# Designing a Nanobody Against a Recombinase

Target recombinase: MTLHNSTGKATKAQQARFERIKEIGCICCLKTLYVYEPPEIHHITDCGRRRGHDYTIGLCPWHHRGVSILPVQMAELAMGPSLARGAKPFRAHWGTDDELLAEQNRLIGVAA

Starting nanobody, numbered sequentially: QVQLVETGGGLVQAGGSLRLSCAASGNISNIIAMGWFRQAPGKQRELVAAINSRGGTAYADSVKGRFTISRDNTKGSVYLQMNSLKPEDTAVYYCAAYIKRRGGRSEEYWGRGTQVTVSS

Modelled complex:
């Protein structure tokens, strides 16, 4: 067992959480396009600190890092705002961190 | 493979109208957005108008109120109605389509372009 002062190593249950998140896909792409997009694991933060491995959501490269082959204006039209282009507009459109976490947990079958 | 063919370009006097059409063919399932771009000589290609699979639209500021994008969901076709044309609208107009495939692959396709010339 390795101890860390941030998030540390994920437990077996948390690793299973990550696998279920990857199976579900980007929550934003599901809501907007009703399609699967392979997600990256995004750790929700509080005051700049990660809250832990249970506070994670799946976001595709566009929604997470603003990476797309589309021009930015067209990517935003097609897929909605990206977190990387501003947390406030992202939350205004998609929901707060807690709302997104609750939706992620619902999709993977974990009680809120 | 997807092919895009633009039609409807031509010469028109300022104040006139043109309607551009873009026909998509091939494996066109899962188009998430289509749009029109234009490029005048010596300028960078710019977005003119786009429409997503849910009917949302975006327009360049220079064409708002004058141009209207629309689509036929069943055919993968997109249209650009251009009214109140100005000489500065003179450009080659390109159709583009963006597709999400199974497995998360993103693909973009471009047409060959159609010339629009607006005389004063």

All structures here are predicted, and every verdict on binding is computed from them rather than measured.

## Gly56→His and Ala58→Gly

Here is what Gly56→His and Ala58→Gly do to this binder: they leave predicted affinity about the same. Both sit in CDR2, where one adds a ring and the other removes a methyl group. Neither design docks reliably, so there are no contacts to compare. The starting sequence remains the template, the best design so far.

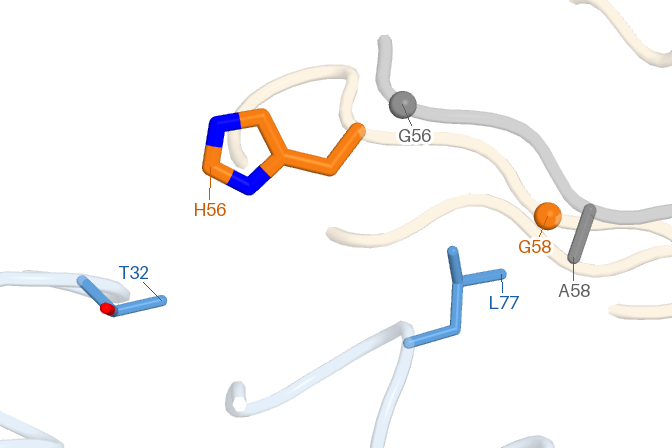
Gly56→His and Ala58→Gly near target Thr32 and Leu77, with old side chains gray, new ones orange and target residues blue. The close-ups each come from a single predicted structure, whose polar contacts are dashed; the text goes by what most predictions agree on, which may be fewer bonds.

## Ile51→Lys and Thr57→Asp

The binder is modified through Ile51→Lys and Thr57→Asp, and its predicted affinity holds roughly steady. These substitutions bring opposite charges into CDR2, but the binder's placement is still uncertain. The template stays.

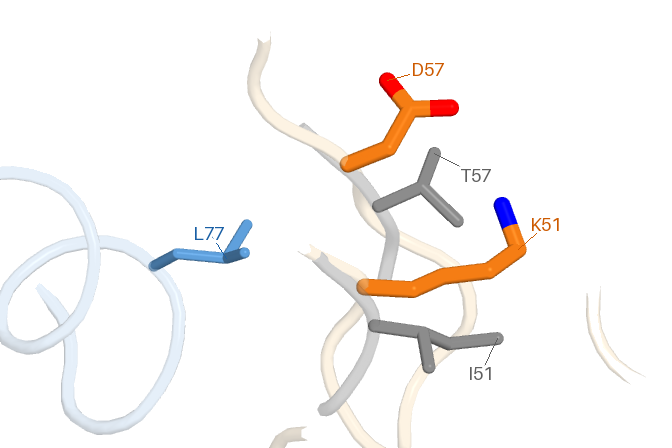
Ile51→Lys and Thr57→Asp, shown with target Leu77.

## Ala50→Ser, Asn52→Lys and Gly56→Asn

Per the model, binding after Ala50→Ser, Asn52→Lys and Gly56→Asn moves downward. All three make CDR2 more polar. With neither complex dependably modelled, contacts cannot explain the drop, and the variant is set aside.

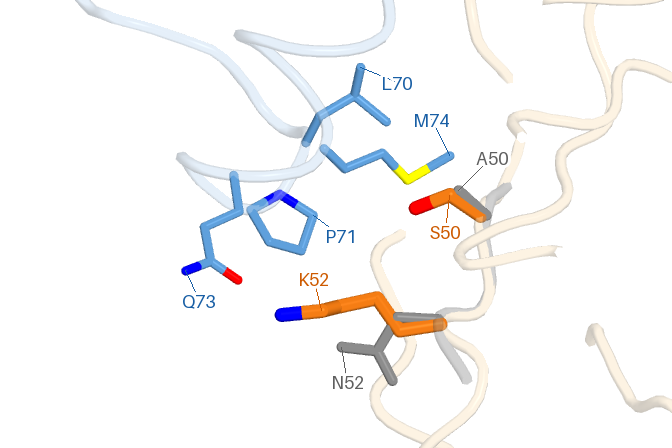
Ala50→Ser and Asn52→Lys near target Leu70, Pro71, Gln73 and Met74, with the old binder laid onto the new pose.

## Ala33→Val, Gly104→Gln and Arg105→Pro

Predicted binding under Ala33→Val, Gly104→Gln and Arg105→Pro is improved, and a credible complex appears. Binder Val33, in CDR1, rests against Met74 and Ala78 on a target helix. In CDR3, Gln104 only grazes target Glu37, and Pro105 makes no lasting contact.

Valine's branched, nonpolar side chain plausibly suits that hydrophobic surface, while replacing glycine and adding proline may stiffen CDR3. The effects cannot be separated, and all three substitutions enter the template.

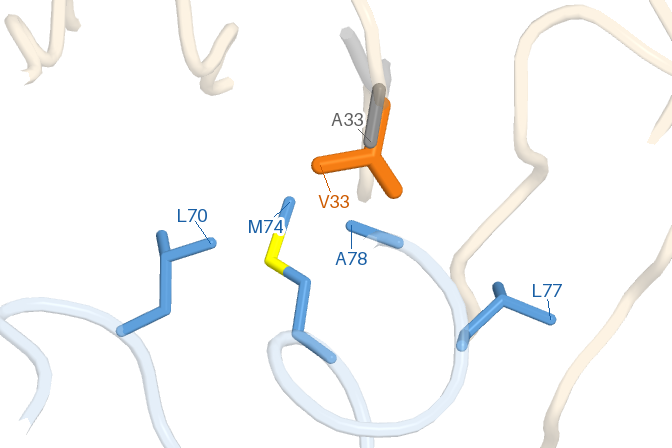
Ala33→Val beside target Leu70, Met74, Leu77 and Ala78.

## Asn52→Tyr and Thr57→Met

Asn52→Tyr with Thr57→Met: a far worse binder, by prediction. In the template's CDR2, Asn52 lies against target Leu77 and hydrogen-bonds to its backbone, while Thr57 brushes the same leucine. The variant has no reliable placement. A tyrosine ring may be unable to reproduce the short amide's bond, though the methionine could also contribute. The template is kept.

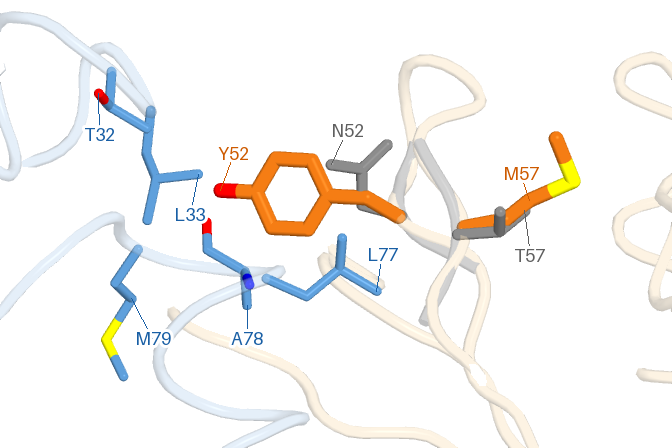
Asn52→Tyr and Thr57→Met laid onto the earlier design's pose, with target Thr32, Leu33, Leu77, Ala78 and Met79.

## Tyr59→Phe and Lys100→Asp

Here is what Tyr59→Phe and Lys100→Asp do: they lower predicted affinity. The template's Lys100, in CDR3, lies against target Val35 and forms a salt bridge with Glu37. Its Tyr59, in CDR2, only skims target Gln73.

The variant no longer docks convincingly. Aspartate would face Glu37 with a like charge, so repulsion is a reasonable inference, although the loss of the tyrosine hydroxyl is not tested separately. Neither substitution is kept.

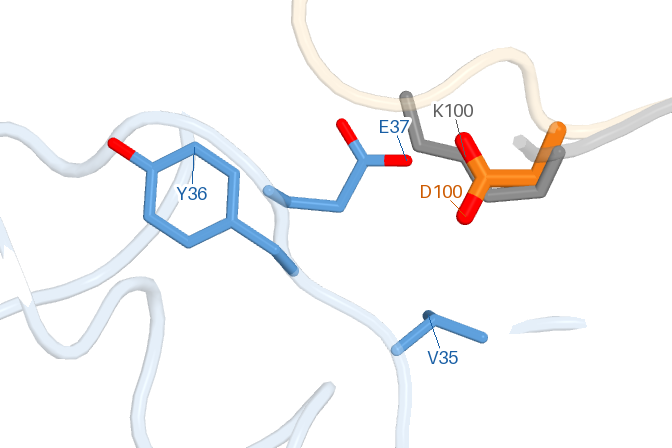
Lys100→Asp near target Val35, Tyr36 and Glu37.

## Gly56→Asp and Glu108→Leu

Through Gly56→Asp and Glu108→Leu, the binder's predicted affinity rises sharply. In CDR3, Glu108 only grazes target Ile69, whereas Leu108 settles against Leu70. In CDR2, position 56 stays at the fringe of target Leu77. Elsewhere, binder Val33 and Ala58 gain contact with target Leu77, and binder Tyr98 with target Ala78.

Burying a carboxylate against hydrophobic side chains is costly, so leucine is the likelier source of the gain, though it is not isolated. This variant becomes the template.

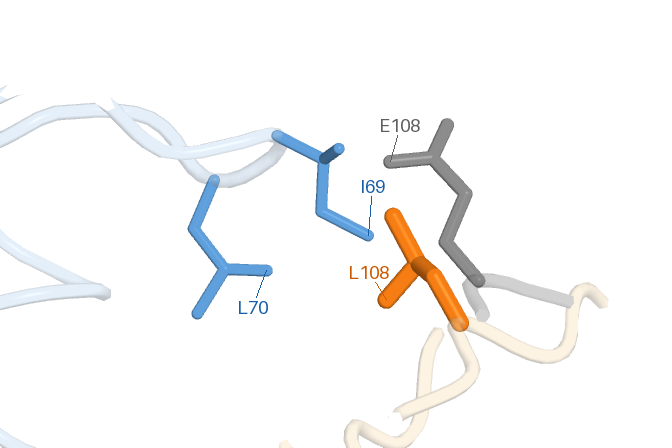
Glu108→Leu beside target Ile69 and Leu70.

## Asp56→Leu and Thr57→Ile

Per the model, binding after Asp56→Leu and Thr57→Ile moves downward. Both CDR2 positions have only glancing contact with target Leu77, before and after, so the contacts do not explain the decline. Hydrophobic side chains generally help only when they find a surface to cover. The template is unchanged.

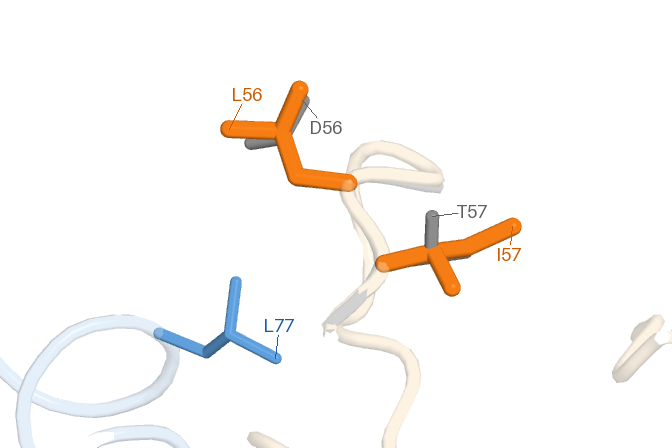
Asp56→Leu and Thr57→Ile near target Leu77.

## Ala58→Val, Lys100→Ala and Arg102→Pro

Modelled binding under Ala58→Val, Lys100→Ala and Arg102→Pro is improved. Binder Val58 keeps alanine's contact with target Leu77 and adds Gln73. Ala100 retains target Val35 but gives up lysine's contacts with Leu33, Glu37 and Met79, including the salt bridge. Pro102 loses arginine's faint touch on Val35.

CDR3 gains contacts elsewhere: Pro105 meets target Pro38, the backbone of Ser106 hydrogen-bonds to target Glu37, and Leu108 adds target Ile69. Meanwhile, binder Val33 loses target Leu77, Tyr98 loses Ala78, and Tyr59 loses a backbone hydrogen bond to Gln73. The salt bridge appears dispensable in this combination, perhaps because the loop seats differently. All three substitutions carry forward.

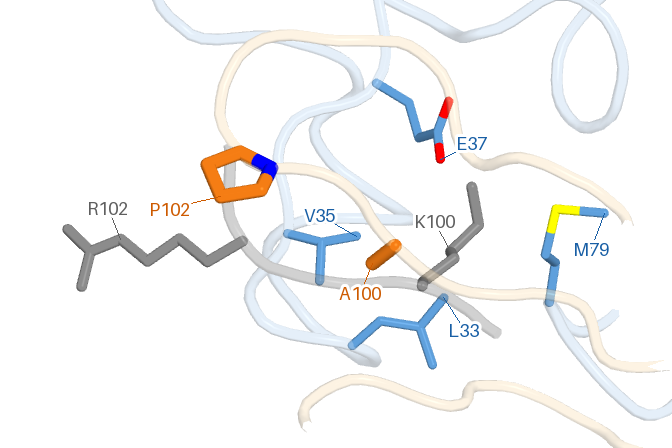
Lys100→Ala and Arg102→Pro, with target Leu33, Val35, Glu37 and Met79.

## Val58→Ile and Gly103→Pro

Val58→Ile with Gly103→Pro: a better predicted binder. One carbon larger than valine, binder Ile58 keeps target Gln73 and Leu77 and also reaches Met74. Pro103 lightly touches target Tyr36 and Pro38, where glycine brushed only Tyr36, and binder Pro102 now leans on Tyr36. Fuller coverage of the helix and a stiffer CDR3 are both plausible causes. This is the new template.

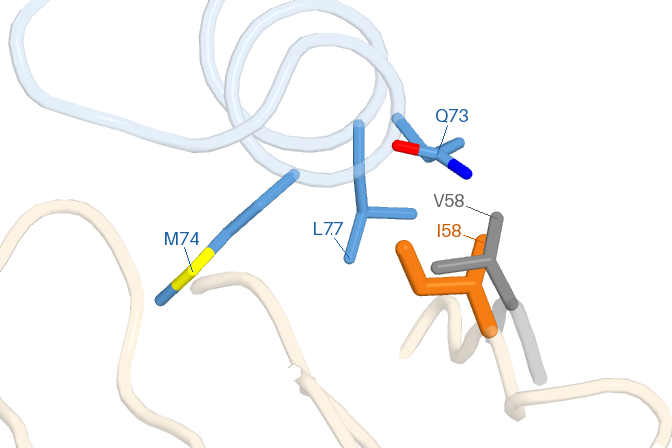
Val58→Ile against target Gln73, Met74 and Leu77.

## Val33→Ile, Pro103→Lys and Ser106→Arg

Here is what Val33→Ile, Pro103→Lys and Ser106→Arg do: they lower predicted affinity. Binder Ile33 adds target Leu77 to valine's contacts, and Lys103 lies along target Tyr36, which Pro102 releases. Arg106 meets target Cys29, Glu37 and Met79, replacing serine's hydrogen bonds to Glu37 with a salt bridge.

Added contacts need not mean a better fit. Trading proline and serine for long, flexible side chains may cost more than it returns. The template stands.

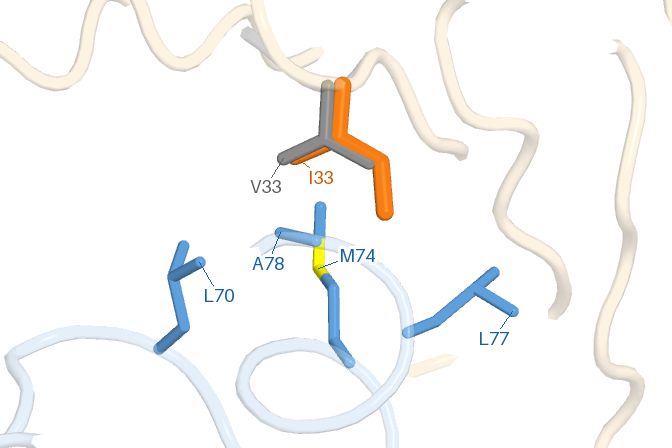
Val33→Ile, with target Leu70, Met74, Leu77 and Ala78.

## Val33→Met and Thr57→Phe

The binder is modified through Val33→Met and Thr57→Phe, and its predicted affinity falls. Binder Met33 keeps target Met74 and Ala78 and adds Leu77, while Phe57 stays as peripheral to Leu77 as threonine. Binder Asn52, however, no longer nestles against that leucine. The extra bulk may crowd this part of the interface, and neither substitution is kept.

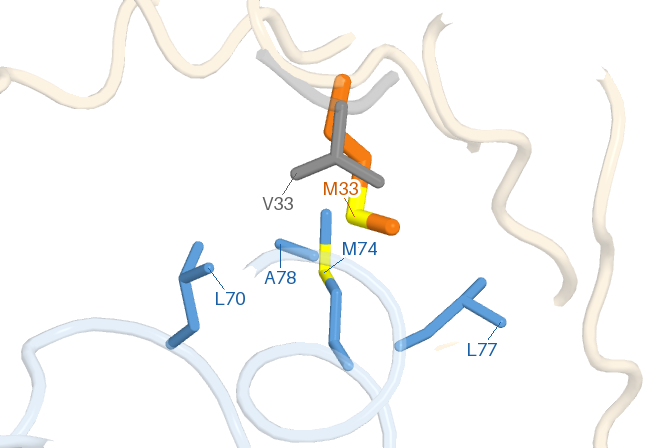
Val33→Met, with target Leu70, Met74, Leu77 and Ala78.

## Ala50→Leu, Ile58→Met and Leu108→Tyr

Per the model, binding after Ala50→Leu, Ile58→Met and Leu108→Tyr moves steeply downward. The template's Ala50 touches target Met74, its Ile58 spans Gln73, Met74 and Leu77, and its Leu108 covers Ile69 and Leu70. The variant has no trustworthy docking position. Longer or bulkier side chains probably overfill these sites, though no single one can be blamed. The template remains.

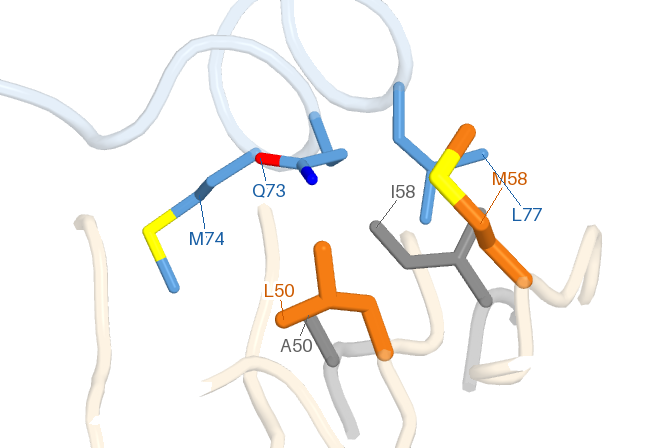
Ala50→Leu and Ile58→Met near target Gln73, Met74 and Leu77.

## Ile58→Phe and Ser106→Arg

Predicted binding under Ile58→Phe and Ser106→Arg is impaired. Binder Phe58 keeps only target Gln73, losing Met74 and Leu77. Arg106 touches target Cys29 and again exchanges serine's hydrogen bonds to Glu37 for a salt bridge.

Binder Ala50 loses target Met74, Pro105 loses Pro38, and Pro102 moves from Tyr36 to Val35, while framework Leu47 gains target Pro71. The flat ring may fit the helix less well than isoleucine, and arginine may displace CDR3. The variant is dropped.

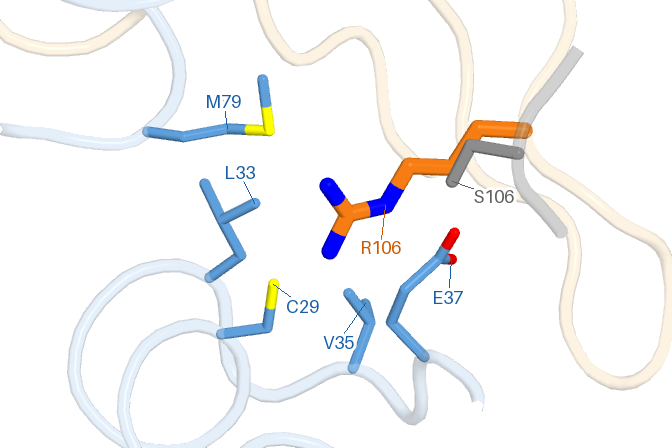
Ser106→Arg, with target Cys29, Leu33, Val35, Glu37 and Met79.

## Ile32→Leu, Val33→Ala and Ala100→Ser

Ile32→Leu, Val33→Ala and Ala100→Ser: a worse predicted binder. In CDR1, Leu32 keeps target Leu33 but loses Ala78, and Ala33 keeps target Ala78 but loses Met74. Binder Ser100 touches target Val35 as alanine does, and binder Leu47 gains target Pro71. Thinner hydrophobic coverage by CDR1 is a likely explanation, and the template is retained.

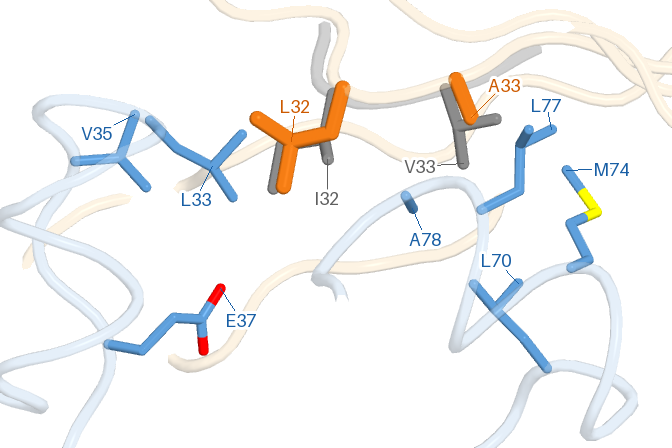
Ile32→Leu and Val33→Ala, with target Leu33, Val35, Glu37, Leu70, Met74, Leu77 and Ala78.

## Pro103→Val and Pro105→Leu

Here is what Pro103→Val and Pro105→Leu do: they greatly lower predicted affinity. Binder Val103 loses proline's light contact with target Tyr36 and Pro38, while Leu105 still meets Pro38. Binder Pro102 also loses target Tyr36, and Tyr98 loses Met79. So large a drop, with losses beyond the substituted sites, suggests that one or both prolines hold CDR3 in shape. Neither substitution is kept.

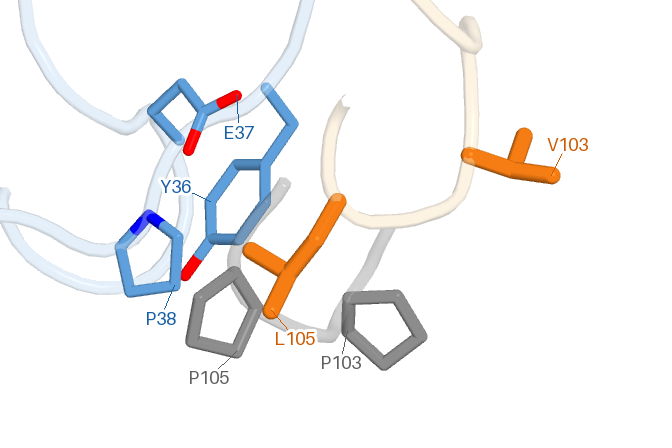
Pro103→Val and Pro105→Leu near target Tyr36, Glu37 and Pro38.

## The final design

The best design is the template formed by Val58→Ile and Gly103→Pro. It has a confidently modelled interface and far better predicted binding than the start. Overall, it carries Ala33→Val, Gly56→Asp, Ala58→Ile, Lys100→Ala, Arg102→Pro, Gly103→Pro, Gly104→Gln, Arg105→Pro and Glu108→Leu.

Final sequence: QVQLVETGGGLVQAGGSLRLSCAASGNISNIIVMGWFRQAPGKQRELVAAINSRGDTIYADSVKGRFTISRDNTKGSVYLQMNSLKPEDTAVYYCAAYIARPPQPSELYWGRGTQVTVSS

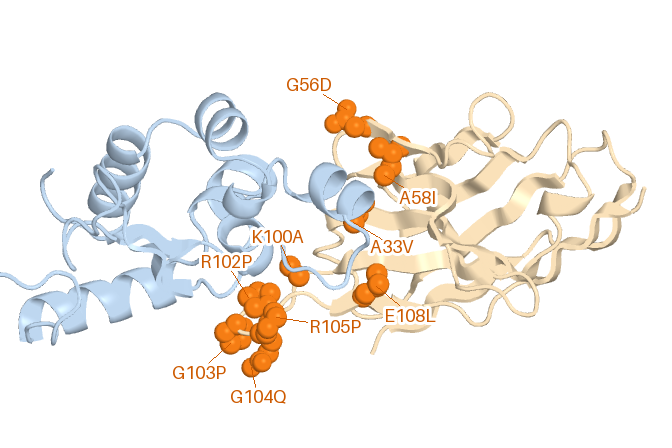
The whole final complex, with the target pale blue, the binder pale orange and side chains that differ from the start as orange spheres.

## What this target wants

The predictions favor closely fitted hydrophobic side chains on the target helix around Met74, Leu77 and Ala78. Binder Ile32, Val33 and Ile58 supply branched shapes, while small Ala50 and framework Phe37 and Leu47 also meet Met74. Binder Leu108 and Tyr98 cover target Ile69 and Leu70, with Tyr98 reaching Met79.

Along the target loop from Val35 to Pro38, they favor a compact, proline-rich CDR3, with alanine at 100 and prolines at 102, 103 and 105. Hydrogen bonds complete the interface: binder Ser106 to target Glu37, Asn52 to the backbone of Leu77, and Arg54 to Thr32.

The predictions disfavor variants with added bulk at binder positions 33, 50, 52, 58 or 108, large hydrophobic residues at 56 and 57, aspartate at 100, arginine at 106, or replacements for Pro103 and Pro105. Since every variant combines substitutions, these position-by-position preferences remain inferences.